Antibody Fv variants against a bacterial GNAT family N-acetyltransferase

The target is a bacterial GNAT family N-acetyltransferase: MEIAYSFDRIPTAQQIIELYNAAGLPRPTHDEKRIQQMYENSNLVVTAWVGEQLVGVSRCITDWVWSCYLADLAVSPDHKTTGIGKRLIELTKEKVGEQTMILLLSVPTAMEYYPKVGFSKENRSFIIHREK

The starting Fv, numbered sequentially along its heavy (H:) and light (L:) chains, is: VH: QVQLVQSGAEVKKPGASVKVSCKAFGYTFTDHSIHWVRQAPGQGLEWVGWISPNSGLTRYAQKFQGRVTMTRDTSISTAYMELSRLRSDDTAVYYCARINPEVGEALDSWGQGTMVTVSS VL: DIQMTQSPSSVSASVGDRVTIACQASQYINGFLNWYQQRPGKAPQLLIYKASNLQSGVPSRFSGSGSGTDFTLTINSLQPEDFATYYCQQSLTRPRTFGGGTKLEIK

All structures and binding effects described here are computed predictions that only experiments could confirm.

The first design carries L:p.Leu92Glu in CDR-L3, where leucine rests against target Trp64 and Lys95 and hydrogen-bonds to that lysine through its backbone. It is predicted to bind much more weakly than the starting parent sequence. No reliable pose emerges, but a charged group probably replaces the nonpolar packing poorly, even beside a lysine.

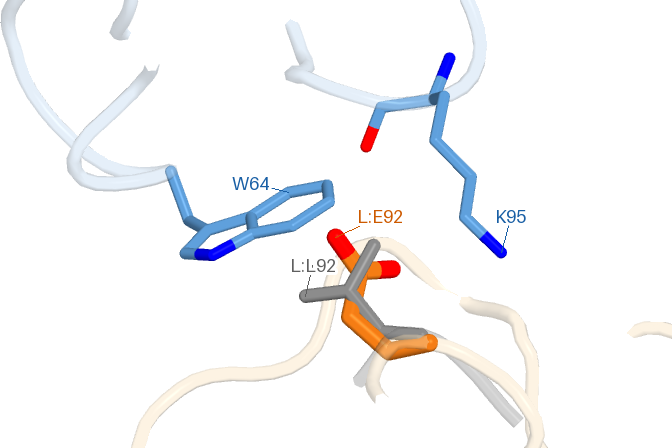
L:p.Leu92Glu beside target Trp64 and Lys95, with the old side chain gray, the new one orange and target residues blue. Each close-up shows one of several predicted models, with close polar atoms joined by dashes; the text goes by what most predictions agree on, which may be fewer bonds.

The next design pairs H:p.Glu105Val with L:p.Lys50Asn. The CDR-H3 glutamate touches target Phe7 near the like-charged Asp8, and the CDR-L2 lysine forms a salt bridge with target Glu94. The modelled interface deteriorates sharply, leaving the binding geometry uncertain. Losing the salt bridge may outweigh any relief of repulsion, although the two effects cannot be separated.

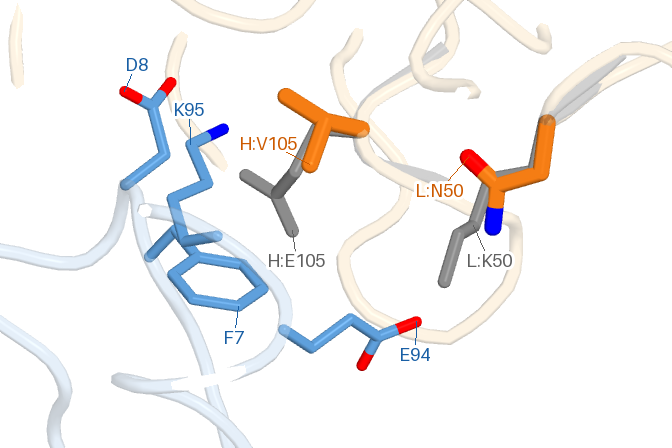
H:p.Glu105Val and L:p.Lys50Asn laid onto the parent's pose, with target Phe7, Asp8, Glu94 and Lys95.

H:p.Ser55Gln comes with L:p.Phe32Tyr. The CDR-H2 serine hydrogen-bonds to the target's Ile10 backbone and touches its Thr12, while the CDR-L1 phenylalanine lies against target Glu94 and Lys95. The pair is expected to reduce affinity. Without a dependable pose, crowding by glutamine and a poorly placed tyrosine hydroxyl both remain possible causes.

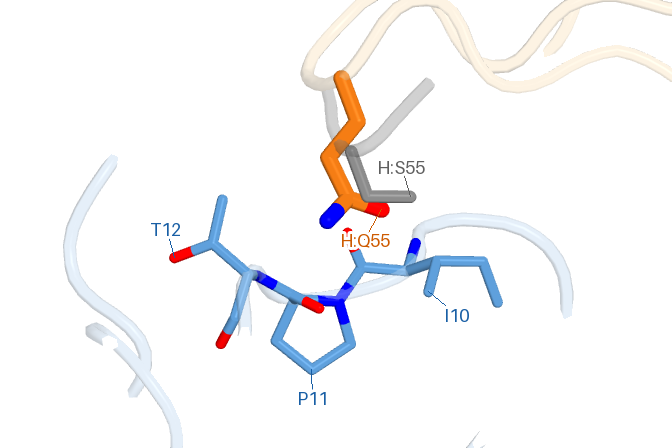
H:p.Ser55Gln with target Ile10, Pro11 and Thr12.

L:p.Asn30Glu and L:p.Leu92Gly replace a CDR-L1 asparagine, which hydrogen-bonds to the backbone of target Lys95 and Val96, and the leucine beside target Trp64. Predicted binding is far weaker, and the Fv cannot be placed reliably. Glutamate's side chain cannot donate hydrogen bonds as asparagine's does, and glycine offers no side chain for packing, so either could contribute.

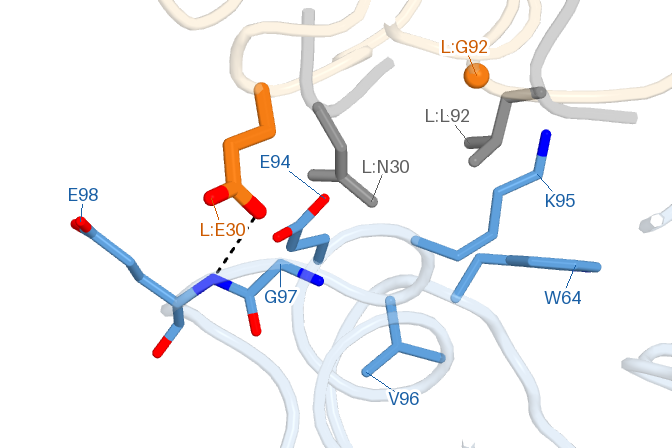
L:p.Asn30Glu and L:p.Leu92Gly with target Trp64 and the stretch from Glu94 to Glu98.

H:p.Ser52Met and H:p.Glu105Leu change a CDR-H2 serine that grazes target Asp8 and Ile10, and the glutamate against target Phe7. A large reduction in affinity is expected. The new contacts are unresolved, but these nonpolar side chains may fit poorly around the polar groups of this target loop.

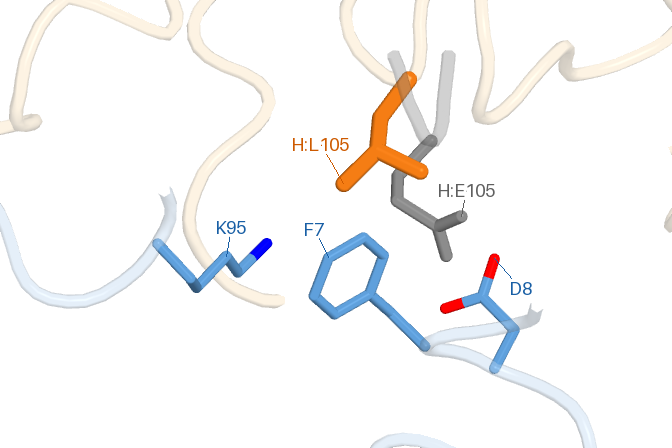
H:p.Glu105Leu with target Phe7, Asp8 and Lys95.

H:p.Thr30Ile is combined with L:p.Phe32Trp. The CDR-H1 threonine hydrogen-bonds to target Glu52 and, through its backbone, to target Arg9; the phenylalanine covers target Glu94 and Lys95. This design is predicted to bind more tightly and becomes the parent sequence. Isoleucine keeps the backbone bond and packs against both of threonine's partners. Tryptophan additionally reaches target Phe7 and hydrogen-bonds to the target's Lys95 backbone. Its larger ring and NH donor plausibly help, though this pairing alone cannot assign credit.

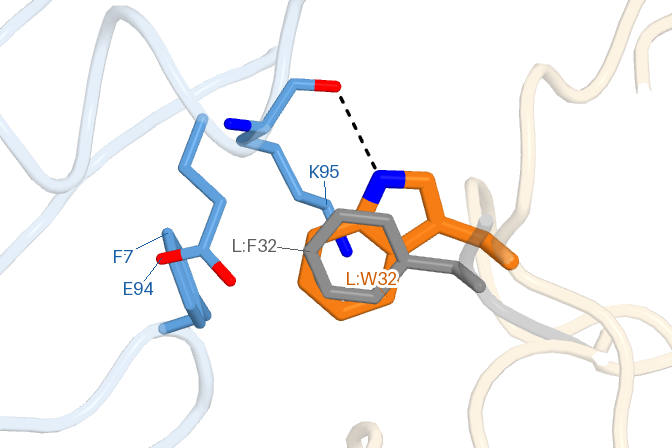
L:p.Phe32Trp with target Phe7, Glu94 and Lys95.

L:p.Arg94Pro replaces a CDR-L3 arginine that forms a salt bridge with target Asp8. Predicted affinity is essentially unchanged, and the parent sequence stays. Proline makes no lasting target contact, but H:Trp50 gains packing against target Ile10 and H:Glu105 a salt bridge with target Lys95, which may compensate.

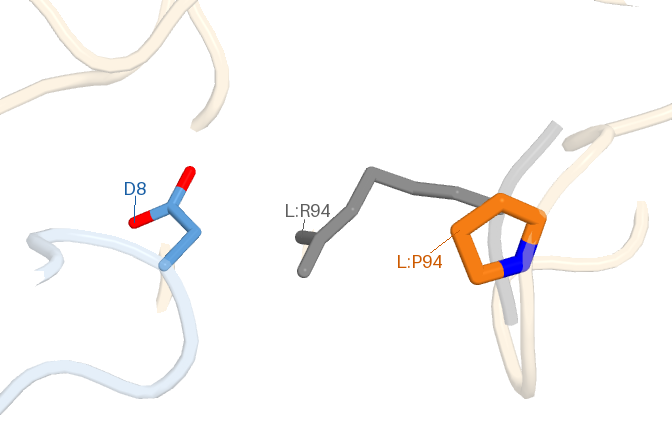
L:p.Arg94Pro with target Asp8.

H:p.Asp31His accompanies H:p.Ser52Asn. In the parent sequence, the CDR-H1 aspartate forms a salt bridge with target Arg9, and the serine touches target Ile10 and bonds to its backbone. The modelled interface deteriorates. Both new residues lie against target Arg9, and asparagine bonds to the target's Asp8 backbone instead. The lost charge pair or the shifted hydrogen bond may cost more than added packing by H:Trp50 returns.

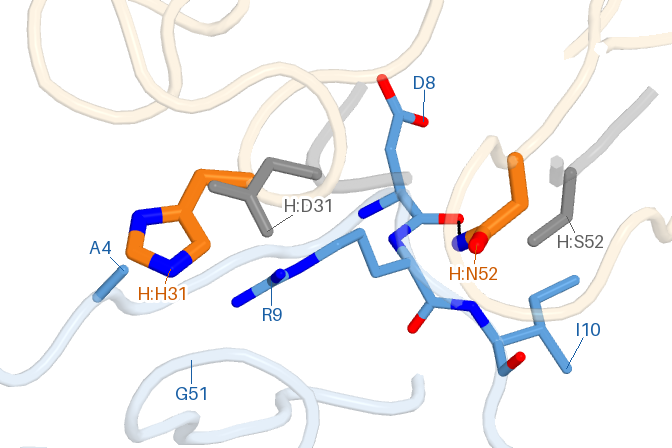
H:p.Ser52Asn and H:p.Asp31His with target residues including Asp8, Arg9 and Ile10.

L:p.Leu92Glu is now applied to the current parent sequence, whose leucine still contacts target Trp64 and Lys95. Binding is again predicted to be much weaker, with no trustworthy pose. The apparent need for nonpolar packing here persists with L:Trp32 and H:Ile30 present.

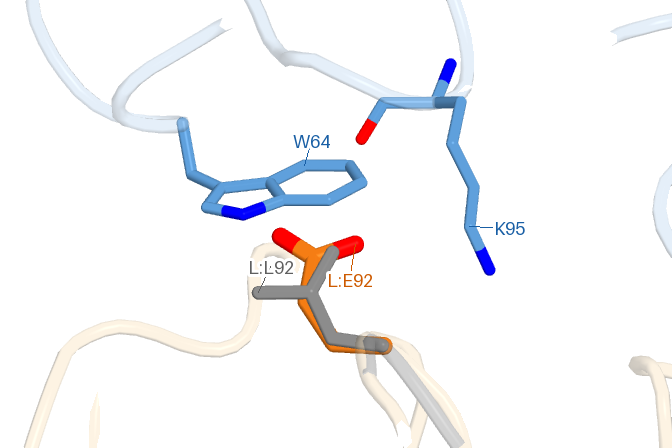
L:p.Leu92Glu with target Trp64 and Lys95.

H:p.Ile99Ser alters a CDR-H3 isoleucine that presses against target Asp8. The substitution is expected to enhance affinity greatly and is carried forward. Serine hydrogen-bonds to the aspartate, probably suiting its carboxylate far better than a hydrocarbon neighbor does. Elsewhere, H:Trp50 gains packing against target Asp8 and Ile10, and H:Arg59 bonds to the target's Glu40 backbone, while H:Ile30 and L:Tyr28 lose some packing.

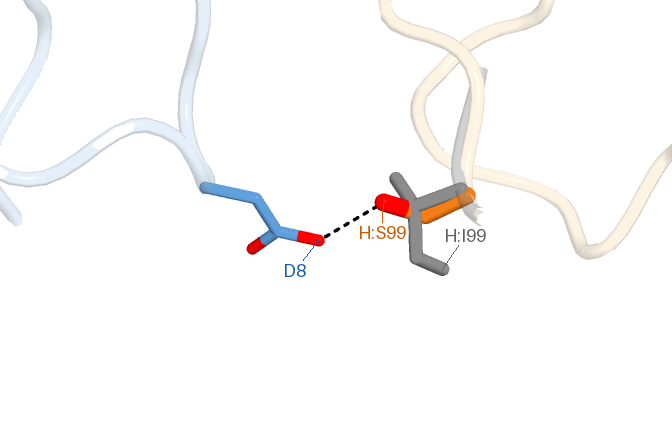
H:p.Ile99Ser with target Asp8.

H:p.Ser52Thr and L:p.Leu92Arg change the serine bonded to the target's Ile10 backbone and the leucine against target Trp64 and Lys95. The modelled interface deteriorates severely and has no well-defined arrangement. Arginine might repel the target lysine, or threonine's extra methyl might crowd the loop.

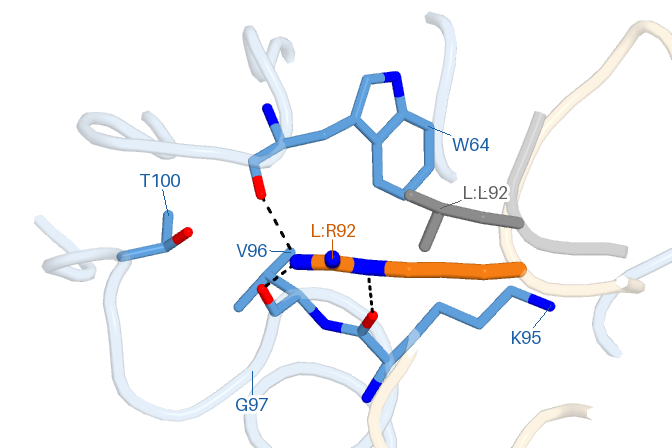
L:p.Leu92Arg with target Trp64, Lys95, Val96, Gly97 and Thr100.

H:p.Ile30Thr restores the starting residue where isoleucine now touches target Glu52. The design is predicted to bind more weakly. Threonine makes a backbone hydrogen bond to target Arg9 but loses the contact with target Glu52, suggesting that isoleucine's packing contributes on its own.

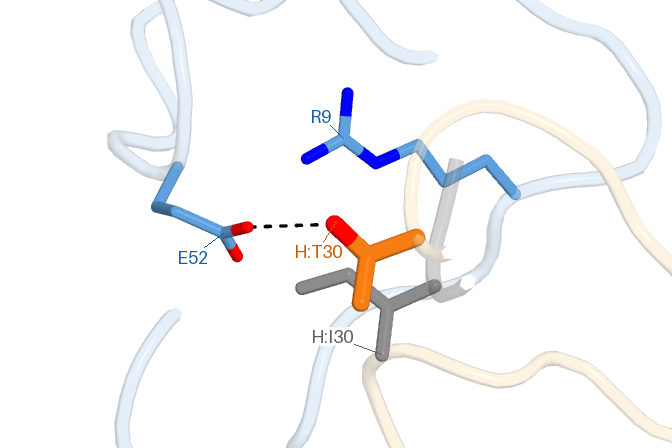
H:p.Ile30Thr with target Arg9 and Glu52.

L:p.Trp32Phe reverts the tryptophan that contacts target Phe7, Glu94 and Lys95 and bonds to the backbone of the latter two. It is expected to reduce affinity substantially. Phenylalanine still lies against target Glu94 and Lys95 but loses the hydrogen bonds and the reach to target Phe7. Contacts gained elsewhere apparently cannot replace what the indole provides.

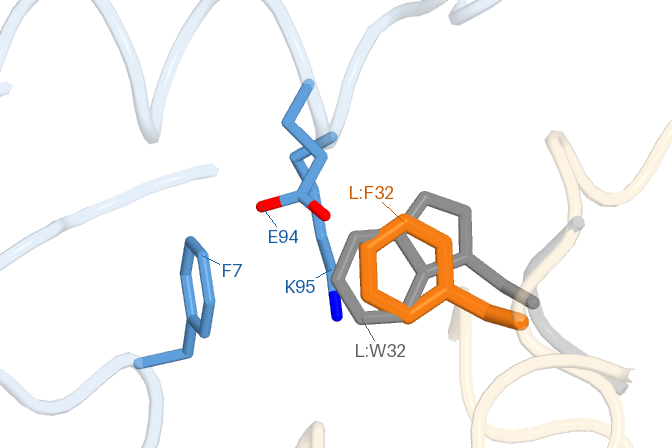
L:p.Trp32Phe with target Phe7, Glu94 and Lys95.

L:p.Gln27Trp replaces a CDR-L1 glutamine that only brushes target Trp64 and Val65. Much weaker binding is predicted. Tryptophan finds no stable target contact, while L:Tyr28 gains packing against target Val65. These contacts do not explain the loss.

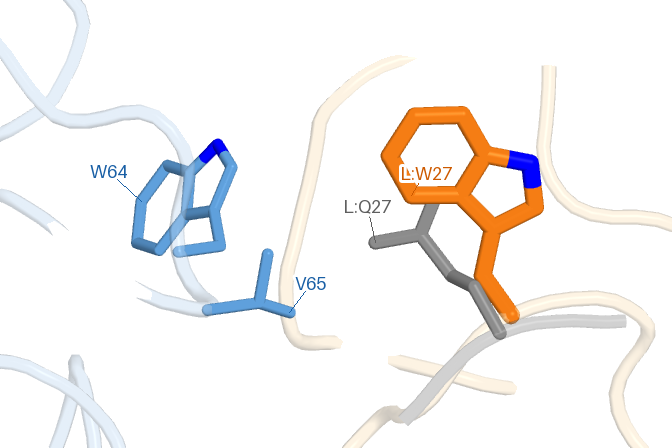
L:p.Gln27Trp with target Trp64 and Val65.

L:p.Tyr28Phe is paired with L:p.Ser91Arg. The CDR-L1 tyrosine hydrogen-bonds to target Glu98 and touches target Gln99; the CDR-L3 serine's backbone bonds to target Lys95. The modelled interface deteriorates greatly, with no credible pose. The missing hydroxyl, a bulky positive group near the lysine, or both could be responsible.

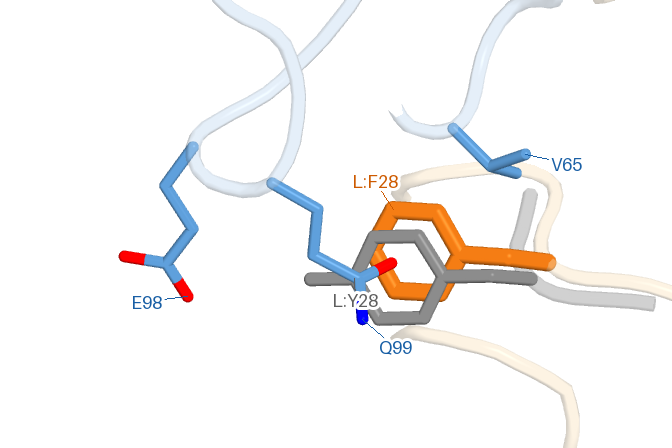
L:p.Tyr28Phe with target Val65, Glu98 and Gln99.

H:p.Ser33Gly changes a CDR-H1 serine that touches and hydrogen-bonds to target Asp8. This design is predicted to bind more tightly and is retained. Glycine scarcely contacts the aspartate, while H:Leu57 gains packing against target Glu40. The contacts give no clear explanation, though the extra room may let the aspartate settle among its other partners.

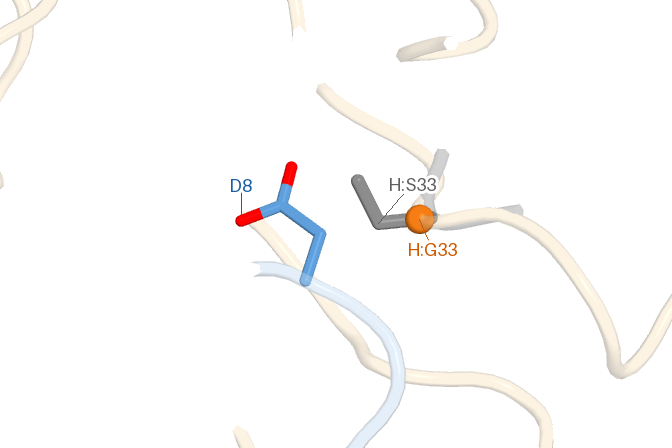
H:p.Ser33Gly with target Asp8.

The best design overall combines H:p.Thr30Ile, H:p.Ser33Gly, H:p.Ile99Ser and L:p.Phe32Trp. Its interface is modelled with confidence, and it is predicted to bind far more tightly than the start. Its sequence is: VH: QVQLVQSGAEVKKPGASVKVSCKAFGYTFIDHGIHWVRQAPGQGLEWVGWISPNSGLTRYAQKFQGRVTMTRDTSISTAYMELSRLRSDDTAVYYCARSNPEVGEALDSWGQGTMVTVSS VL: DIQMTQSPSSVSASVGDRVTIACQASQYINGWLNWYQQRPGKAPQLLIYKASNLQSGVPSRFSGSGSGTDFTLTINSLQPEDFATYYCQQSLTRPRTFGGGTKLEIK

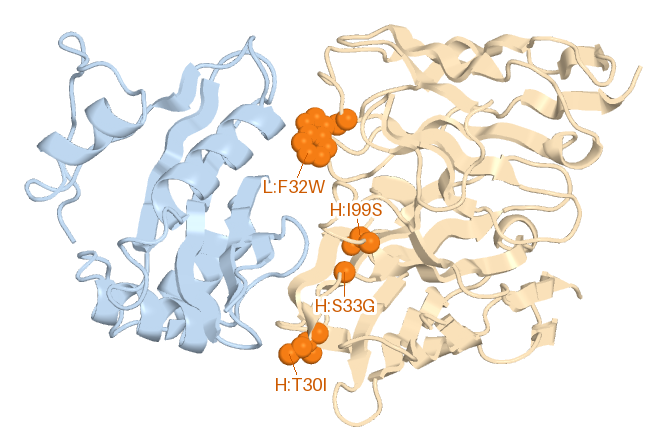
The whole final complex, with the target pale blue, the binder pale orange and side chains that differ from the start as orange spheres.

The predictions favor a binder that surrounds target Asp8 with polar partners: a small hydroxyl at H:Ser99, a hydrogen bond from H:His35 and positive charge from L:Arg96, with glycine nearby at H:33. Not every bond to this aspartate is needed, since L:Arg94 can give way to proline with little predicted change. Further along the loop, H:Asp31 pairs with target Arg9, and the small polar H:Ser52, H:Asn54 and H:Ser55 engage the target backbone. Isoleucine is preferred to threonine at H:30, against target Glu52.

On the light-chain side, the predictions favor tryptophan at L:32 for both packing and backbone hydrogen bonding around target Glu94 and Lys95, and nonpolar leucine at L:92 against target Trp64. They argue against glutamate at L:92, tryptophan at L:27 and isoleucine at H:99. Substitutions at H:Ser52, H:Glu105 and the salt-bridging L:Lys50 also look risky, although they appear only in pairs and their individual costs remain unknown.